Researcher: The target is the ChsH2 rubredoxin-like zinc ribbon domain-containing protein, from bacteria.
Target sequence: MANKVVNAAKCRKCGKLTYPTHFYCPACGATEFDAVPIEGEGRLLTWTRCYNLSLDYDDLFIALGIVEMDMGIRALGQLRIEEPRTGMRVRATVGPVRDVNGRDVYGLIFESAEPVAAEA
Starting binder: SEELKQFLLEMALDILYQFQIQGYSKSKESIIEVLKNILRNYLGSGIDDEVYEIIEEKYDDAFAEFDRLNN

Predicted complex (target, then binder):
């Protein structure tokens, strides 16, 4: 079973870690990068629902969030959280986010990392 | 404030880029609506006319920066 990875980019010249990735480093303009897997936990800074989706998405809407990751980047991704709350702990996973010609396209998906009260 | 303007520029660039690579929607209207709602949720209060003008300006700035960084 192969796991998909979404990478941030670390500039080889100045060391700036960025996501999403670009052709040019935003800080210094260099074009060479090392891939750094996006993983671990973060805090949900803000979120919204996006309703005007392309045909690649089957949903009426998706929840999109911006997460401040503990690893030091800010990342936007889809939320798989029933009641998102600004400030909650989340963790990054990678999973199918849309379908193109019958093939899954993978992207960042955030799930709740909040403790669950299993015993009430 | 200048901190808010910089924050908005960075958020707009991130959102624009994600919309380009993930294909959520490519309409300017959708991206601006996401920016408005994200900012509303971030600040916890309503957005007035001055903030709307800042959002429109920062979208244009982010679009130009996106072109610079990727072309």
């Amino acid at each position: 079973m192969a796991n998909k990875v979404v990478n941030a980019a670390k500039c080889r010249k100045c060391g700036k870690l960025t996501y999403p990735t670009h052709f040019y480093c935003p800080a210094c303009g260099a074009t060479e990068f090392d891939a750094v897997p996006i993983e671990g936990e973060g805090r949900l800074l803000t979120w919204t629902r996006c309703y005007n989706l392309s045909l690649d998405y089957d949903d009426l809407f998706i929840a999109l969030g911006i997460v401040e990751m503990d690893m030091g980047i800010r990342a936007l991704g889809q939320l798989r959280i029933e009641e998102p709350r600004t400030g909650m702990r989340v963790r990054a996973t990678v999973g199918p986010v849309r379908d193109v010609n019958g093939r899954d396209v993978y992207g960042l998906i955030f799930e709740s990392a909040e403790p669950v009260a299993a015993e009430a | 404030s200048e901190e808010l303007k910089q924050f908005l520029l960075e958020m707009a660039l991130d959102i624009l880029y994600q919309f380009q690579i993930q294909g959520y929607s490519k309409s300017k209207e959708s991206i601006i609506e996401v920016l408005k709602n994200i900012l509303r949720n971030y600040l916890g209060s309503g957005i007035d006319d001055e903030v709307y003008e800042i959002i429109e300006e920062k979208y244009d700035d982010a679009f130009a920066e996106f072109d610079r960084l990727n072309n």
The structures are modelled, and every verdict on binding comes from a computed interface score, not a measurement. The first design carries Glu10→Ile/Gln22→His/Val34→Arg. Residues 10 and 22 sit on the binder's helix 1, residue 34 on helix 2. What happens?

Modeller: The modelled interface deteriorates badly, so the starting binder remains the current lead. There, Glu10 forms a salt bridge with the target's Arg74, Gln22 uses its backbone to hydrogen-bond the target's Tyr57 and Arg98, and Val34 sits against the target's Cys50. With all three changed, the prediction settles on no dependable pose, so the new contacts are unknown. Losing the negative charge opposite Arg74 may hurt, but the three substitutions can't be separated.

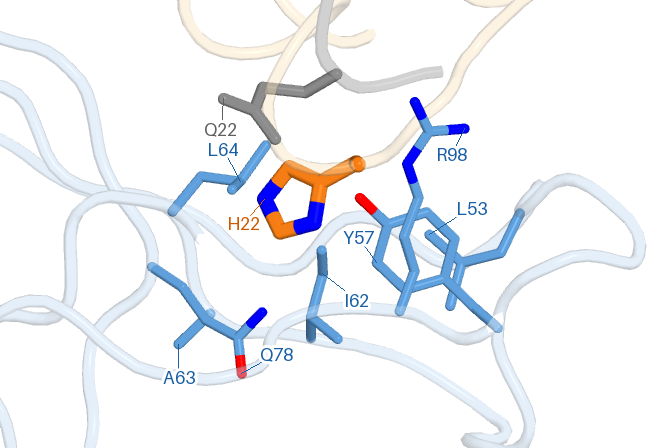
Gln22→His laid onto the earlier design's pose, near target residues Tyr57, Gln78 and Arg98, with the old side chain gray, the new one orange and the target blue. The close-ups each come from a single predicted structure, whose polar contacts are dashed; the text goes by what most predictions agree on, which may be fewer bonds.

Researcher: Next, Tyr24→Glu alone, in the loop after helix 1. An aromatic side chain becomes a negatively charged one.

Modeller: By the model, this design is less likely to bind, and Tyr24 stays. In the current lead its ring lies against the target's Tyr57, Ile62 and Leu64, while its backbone pairs with that of the target's Ser54. The variant has no reliable pose to inspect. A likely reason is that a charge suits this largely greasy patch poorly.

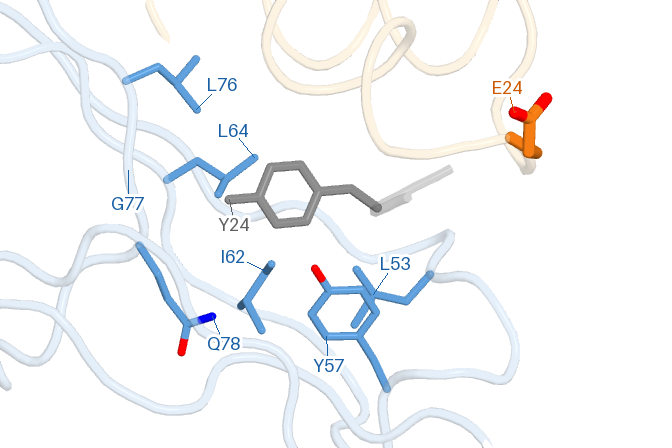
Tyr24→Glu laid onto the earlier design's pose, with target residues Tyr57, Ile62 and Leu64 among those drawn.

Researcher: What about Gln22→Glu by itself, at the end of helix 1? The shape is nearly the same, but a negative charge is added.

Modeller: The modelled interaction is about as strong as before, so the substitution isn't carried forward. The backbone hydrogen bonds to the target's Tyr57 and Arg98 persist, and Glu22 adds a salt bridge with Arg98. Opposite charges make that bridge sensible, yet the contacts don't show why it brings no gain.

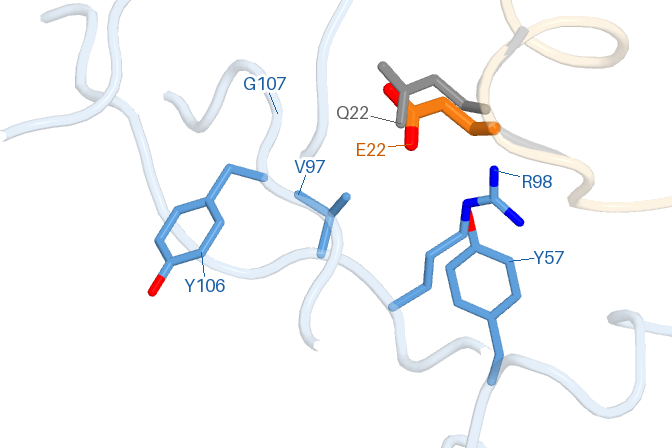
Gln22→Glu beside the target's Tyr57, Val97 and Arg98.

Researcher: The next design pairs Gln18→Leu/Ile38→Leu. Residue 18 is on helix 1 and residue 38 on helix 2, so one substitution removes a polar group and the other only reshapes a greasy side chain.

Modeller: The modelled interface improves greatly, and both leucines enter the current lead. Gln18 had hydrogen-bonded the target's Tyr19 and packed against Tyr19 and Leu76; Leu18 gives up the hydrogen bond but packs against Tyr19, Pro20 and Leu76. At 38, the backbone bond to the target's Thr46 remains, and the side chain now meets Trp47 as well as Thr46 and Thr48, leaving Ile66. The whole pose shifts too: Glu10 reaches the target's Pro26, and Leu13 and Asp14 reach His22, while some contacts around the binder's 22–24 stretch are lost. Better greasy packing is a plausible cause, though the two leucines share the credit.

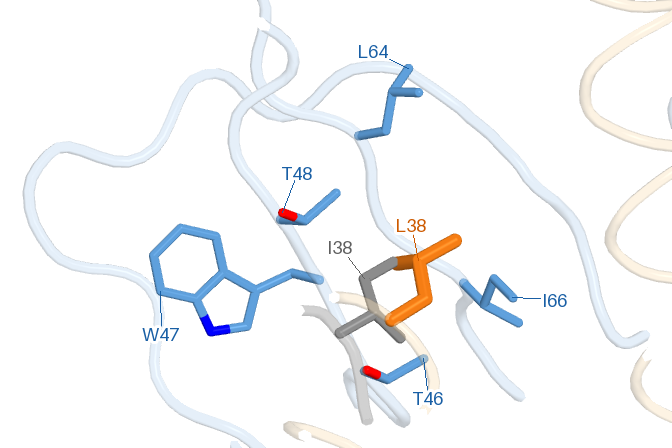
Ile38→Leu against the target's Thr46, Trp47 and Thr48.

Researcher: Now Leu38→Glu on that lead, putting a charge at the same helix 2 position.

Modeller: The modelled interaction gets far weaker, and Leu38 is kept. Its side chain had been packing against the target's Thr46, Trp47 and Thr48; the glutamate version yields no trustworthy pose. Since this is a lone substitution, the loss belongs to it, probably because a charged group replaces a greasy one in a packed spot.

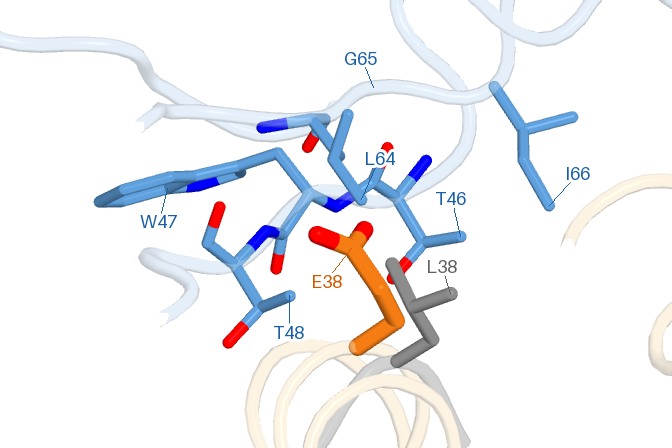
Leu38→Glu laid onto the earlier design's pose, near the target's Thr46, Trp47 and Thr48.

Researcher: Then Met11→Trp/Tyr24→Trp/Val34→Tyr, three larger aromatic side chains on helix 1, the following loop and helix 2.

Modeller: This design is much less likely to bind, by the model, and none of the three is adopted. In the current lead, Met11 packs on the target's Ile66 and Val34 on Cys50. Tyr24 touches Ile62 and Arg98, and its side chain hydrogen-bonds both Gln78 and the backbone of Val97. No dependable pose emerges for the variant. The added bulk may be too much for these sites, but the trial can't say which residue is at fault.

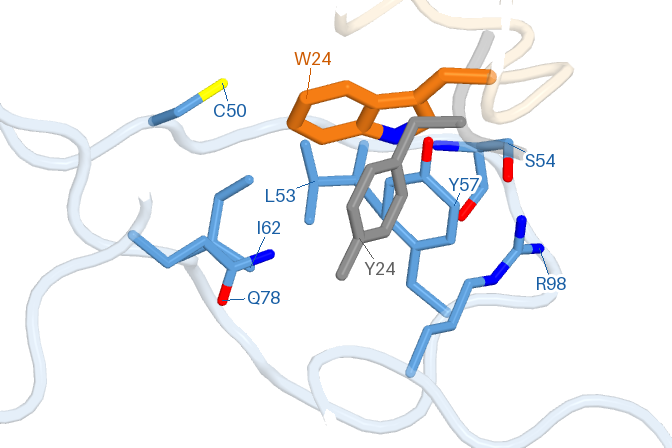
Tyr24→Trp laid onto the earlier design's pose, with the target's Ile62, Gln78 and Arg98 among the residues drawn.

Researcher: Asn37→Tyr is a single substitution on helix 2, from a small polar side chain to a large aromatic one.

Modeller: The modelled interface deteriorates sharply, so Asn37 stays. Asn37 packs on the target's Thr48, whereas Tyr37 makes only slight contact with Trp47 and Thr48. Elsewhere, Glu10 loses the target's Pro26, and Leu13 and Asp14 lose His22; new contacts from Phe66 and Leu69 to the target don't make up for this. Tyrosine is probably too large to sit well here.

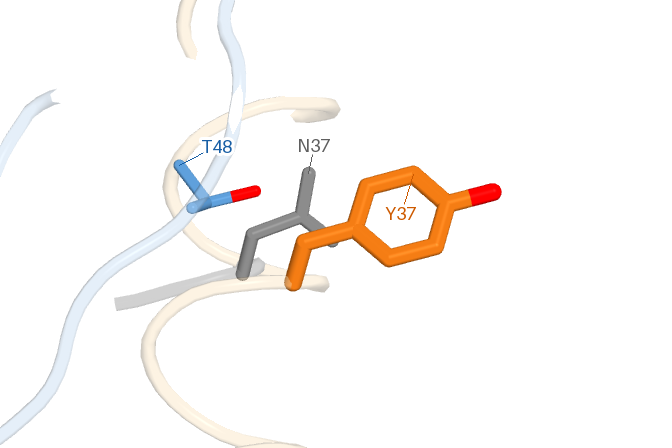
Asn37→Tyr beside the target's Thr48.

Researcher: The same position appears in Asn37→His/Tyr42→Leu/Asn71→Tyr. Residue 42 is also on helix 2, and 71 is the binder's last residue.

Modeller: Again the modelled interaction becomes much weaker, and the current lead is unchanged. His37 still packs on the target's Thr48, and Leu42 still covers Leu45 and Thr46, but residue 42 loses its backbone hydrogen bond to Thr46. Residue 71 has no lasting contact before or after. Ile15 also lets go of the target's Leu76. These losses look modest beside so large a drop, so the contacts explain it only in part.

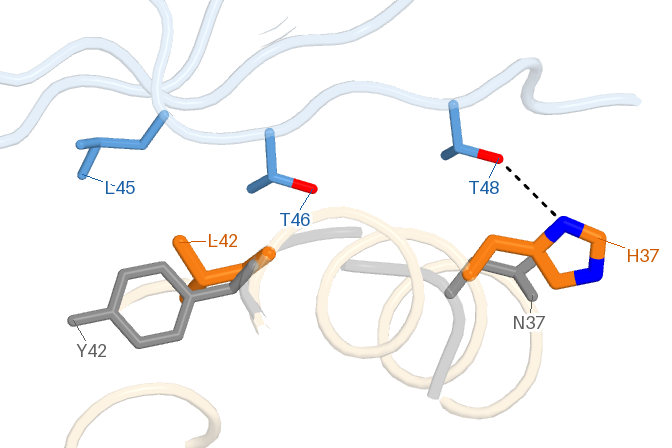
Asn37→His and Tyr42→Leu near the target's Leu45, Thr46 and Thr48.

Researcher: Gln6→Glu/Tyr17→Leu/Lys26→Phe comes next, with two positions on helix 1 and one in the loop before helix 2.

Modeller: The model rates this design less likely to bind, and all three original residues remain. Gln6 loses a side-chain hydrogen bond to the backbone of the target's Pro26. Leu17 keeps the packing on Pro20 and His22 but not tyrosine's hydrogen bond to the backbone of Phe23. Lys26 had only grazed the target's Leu53, and Phe26 finds no stable partner. Lost polar contacts may account for the decline, with no single substitution to blame.

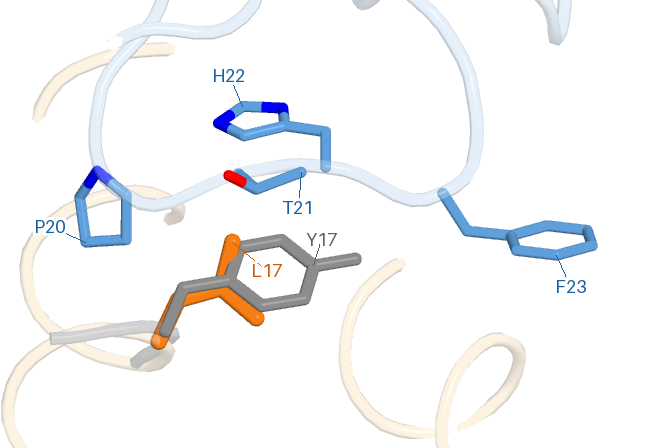
Tyr17→Leu beside the target's Pro20, His22 and Phe23.

Researcher: Consider Asn37→Gln/Leu38→Ile, neighbours on helix 2. One lengthens a polar side chain; the other restores the starting residue at 38.

Modeller: The modelled interface gets worse, so Asn37 and Leu38 are retained. Gln37 still packs on the target's Thr48. Ile38 keeps its backbone bond to Thr46 but trades side-chain packing on Thr46, Trp47 and Thr48 for Ile66. The different shape of isoleucine may be less suited to this spot, although glutamine could contribute to the loss.

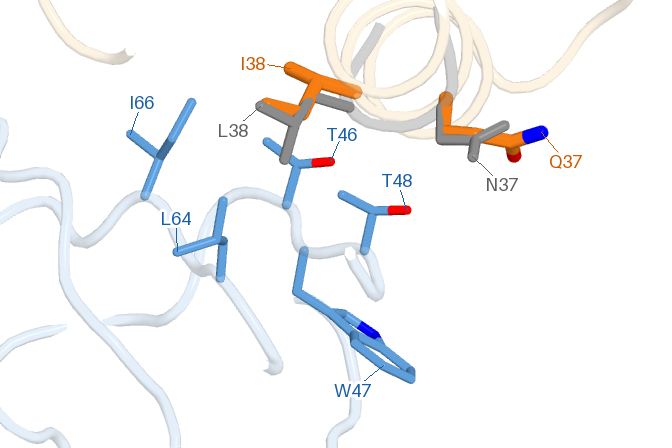
Leu38→Ile and Asn37→Gln near the target's Thr46, Trp47, Thr48 and Ile66.

Researcher: Gly23→Ser is a small substitution in the loop just after helix 1. Does one added side chain matter?

Modeller: It matters a great deal: the modelled interaction weakens severely, and Gly23 stays. The glycine backbone hydrogen-bonds the target's Arg98; Ser23 merely brushes Ser54 and Arg98. Next to it, Gln22 loses its bond to the target's Gln78, and Tyr24 loses its bond to the backbone of Val97. Even a small side chain may be too much at this tight point.

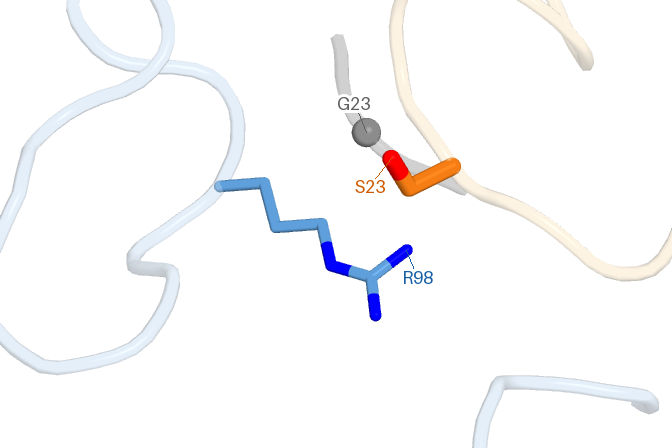
Gly23→Ser beside the target's Arg98.

Researcher: Asp14→Phe/Ile15→Leu/Gln22→Glu puts three substitutions along helix 1, including the glutamate seen earlier on its own.

Modeller: Modelled binding collapses, and none is carried forward. In the current lead, Asp14 hydrogen-bonds the target's His22 and packs on Pro20 and Leu76, Ile15 packs on Leu76, and Gln22 bonds to Gln78 and packs on Val97. The variant's pose can't be trusted. Replacing polar Asp14 with a large ring is one possible cause. Glu22 alone was neutral, but in the earlier pose, so it isn't cleared here.

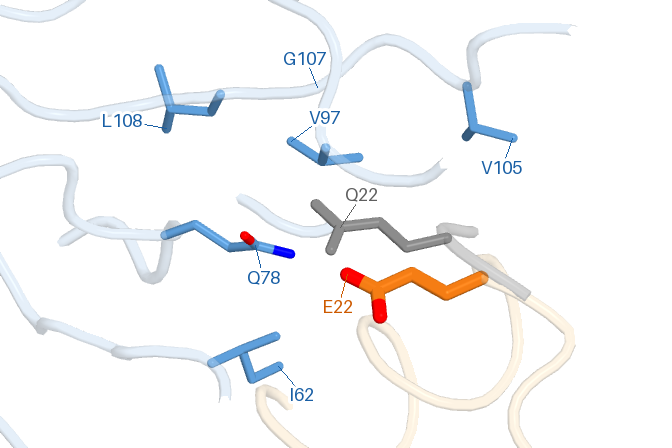
Gln22→Glu laid onto the earlier design's pose, near the target's Gln78 and Val97.

Researcher: Another helix 1 set is Leu13→Phe/Leu18→Tyr/Phe19→Trp, all toward larger side chains.

Modeller: The modelled interface is poorer, and the current lead holds. Phe13 still packs on the target's His22. Tyr18 gives up Tyr19 for Leu64 while keeping Pro20 and Leu76, and Trp19 adds Leu53 to Leu64. Yet Glu10 loses the target's Pro26, and both Asp14 and Ile15 lose Leu76. The extra bulk may disturb the neighbours' fit, but the three effects can't be told apart.

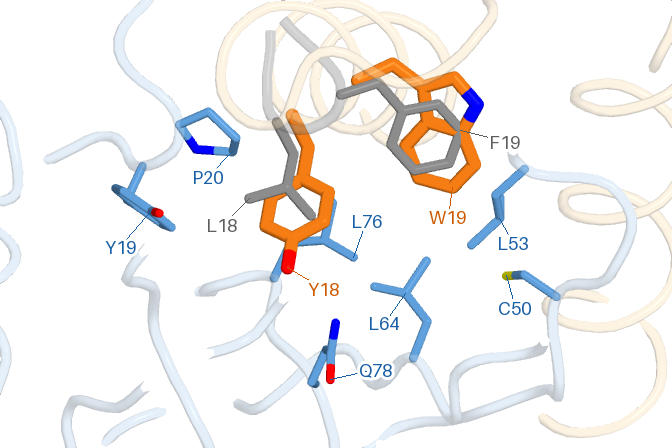
Leu18→Tyr and Phe19→Trp among target residues including Tyr19, Pro20, Leu53 and Leu64.

Researcher: Ser30→Val is a single substitution on helix 2, from a small polar side chain to a greasy one.

Modeller: By the model, this design is more likely to bind, and Val30 joins the current lead. Ser30 made only fleeting contact with the target's Asn52, while Val30 packs firmly against it. The larger, greasier side chain probably covers that residue better.

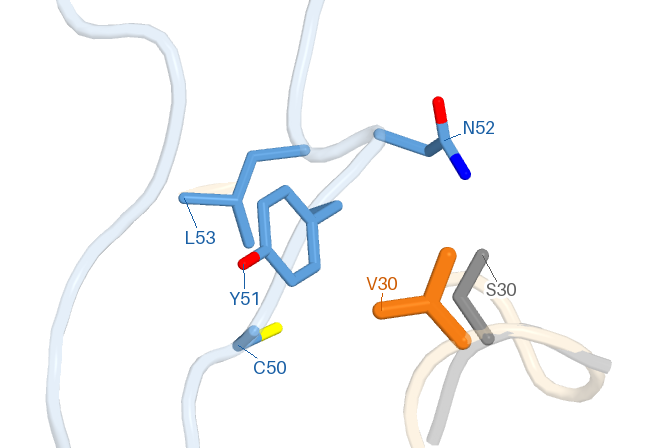
Ser30→Val beside the target's Asn52.

Researcher: On top of that, Leu4→Trp/Ile21→Met/Leu69→Ala changes two helix 1 positions and one on helix 3.

Modeller: The modelled interaction gets stronger, and all three substitutions are carried forward. Met21 packs on the target's Tyr19 and Pro20, where Ile21 had only light contact with Pro20 and Val105. Ala69 retains Phe23 but loses Tyr24, and residue 4 has no steady contact either way. Flexible Met21 may fit better, but the gain belongs to the set.

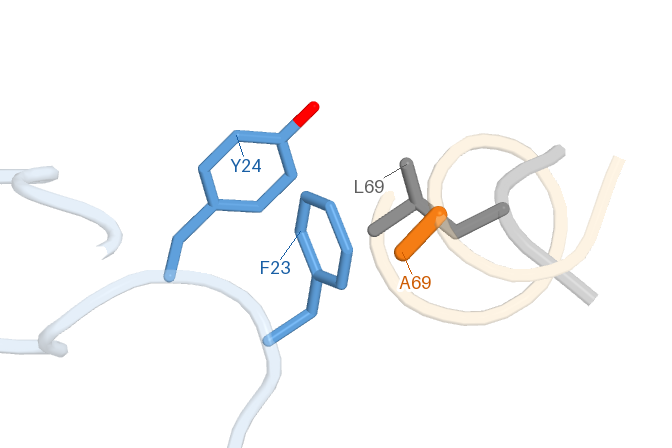
Leu69→Ala near the target's Phe23 and Tyr24.

Researcher: Gln6→Arg then adds a positive charge near the start of helix 1.

Modeller: The model sees practically no difference, so Gln6 remains. It only skims the target's Pro26 in the current lead, and Arg6 has no settled contact. With so little at stake, a flat result is unsurprising.

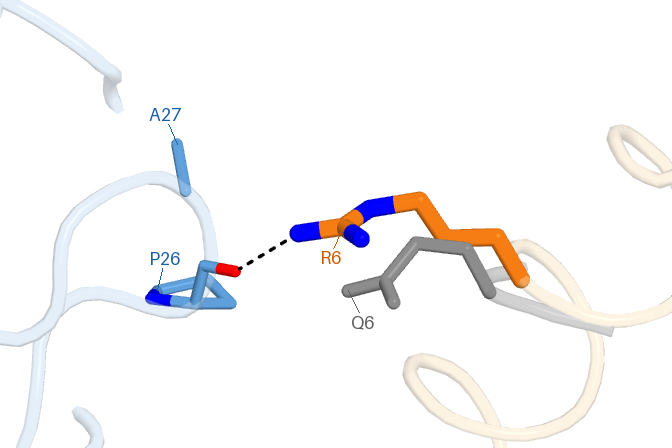
Gln6→Arg near the target's Pro26 and Ala27.

Researcher: And Glu65→Leu, on helix 3, removes a charge.

Modeller: The modelled interface is essentially unchanged, and Glu65 is kept. Its packing on the target's Tyr24 shrinks to a light touch with Leu65, but Arg68 now packs on and hydrogen-bonds that same tyrosine, and Tyr42 regains Leu45. The gains and losses may offset each other.

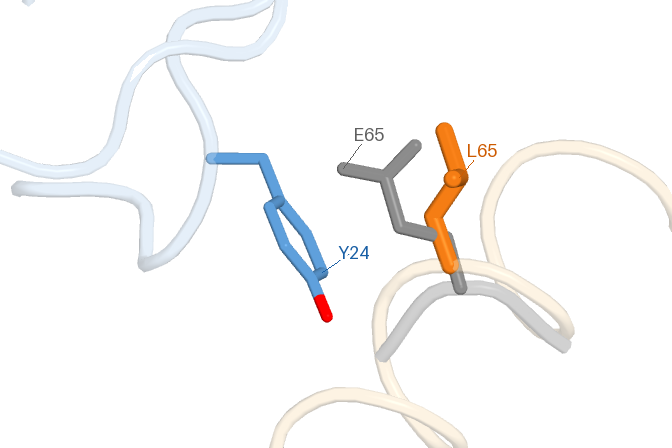
Glu65→Leu beside the target's Tyr24.

Researcher: Which design leads overall?

Modeller: The one with Leu4→Trp, Gln18→Leu, Ile21→Met, Ser30→Val, Ile38→Leu and Leu69→Ala. Its modelled interface is far better than the starting binder's.
Final binder: SEEWKQFLLEMALDILYLFQMQGYSKSKEVIIEVLKNLLRNYLGSGIDDEVYEIIEEKYDDAFAEFDRANN

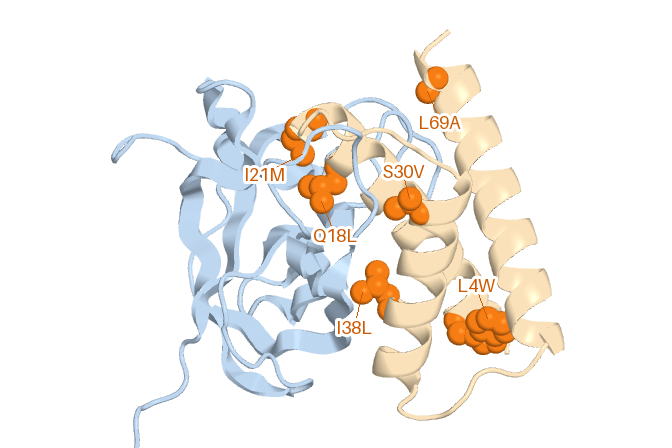
The whole final complex, with the target pale blue, the binder pale orange and the side chains that differ from the start shown as orange spheres.

Researcher: So what does this target want from a binder?

Modeller: The predictions favor a greasy core with selected polar contacts around it. On helix 2, position 38 wants leucine: glutamate alone is very harmful, and isoleucine fares worse alongside Gln37. Valine helps at 30, against the target's Asn52. Asn37 is best left alone, since tyrosine there is clearly damaging; histidine and glutamine were tried only in losing combinations.

On helix 1, Leu18 and Met21 cover the target's Pro20, though both arrived with other substitutions. Tyr17, Glu10 and Asp14 add polar contacts worth keeping, with Glu10 now bridging to the target's Lys16; the evidence for each comes from combined changes. In the loop, Gly23 should stay bare and Tyr24 should stay tyrosine: glutamate weakens the modelled interface, and tryptophan appears only in a failed set.

Avoid charges in greasy contacts, and be wary of adding several bulky side chains at once. Positions 6 and 65 look more forgiving, since Arg6 and Leu65 each changed little. Whether any of these designs truly binds remains unknown.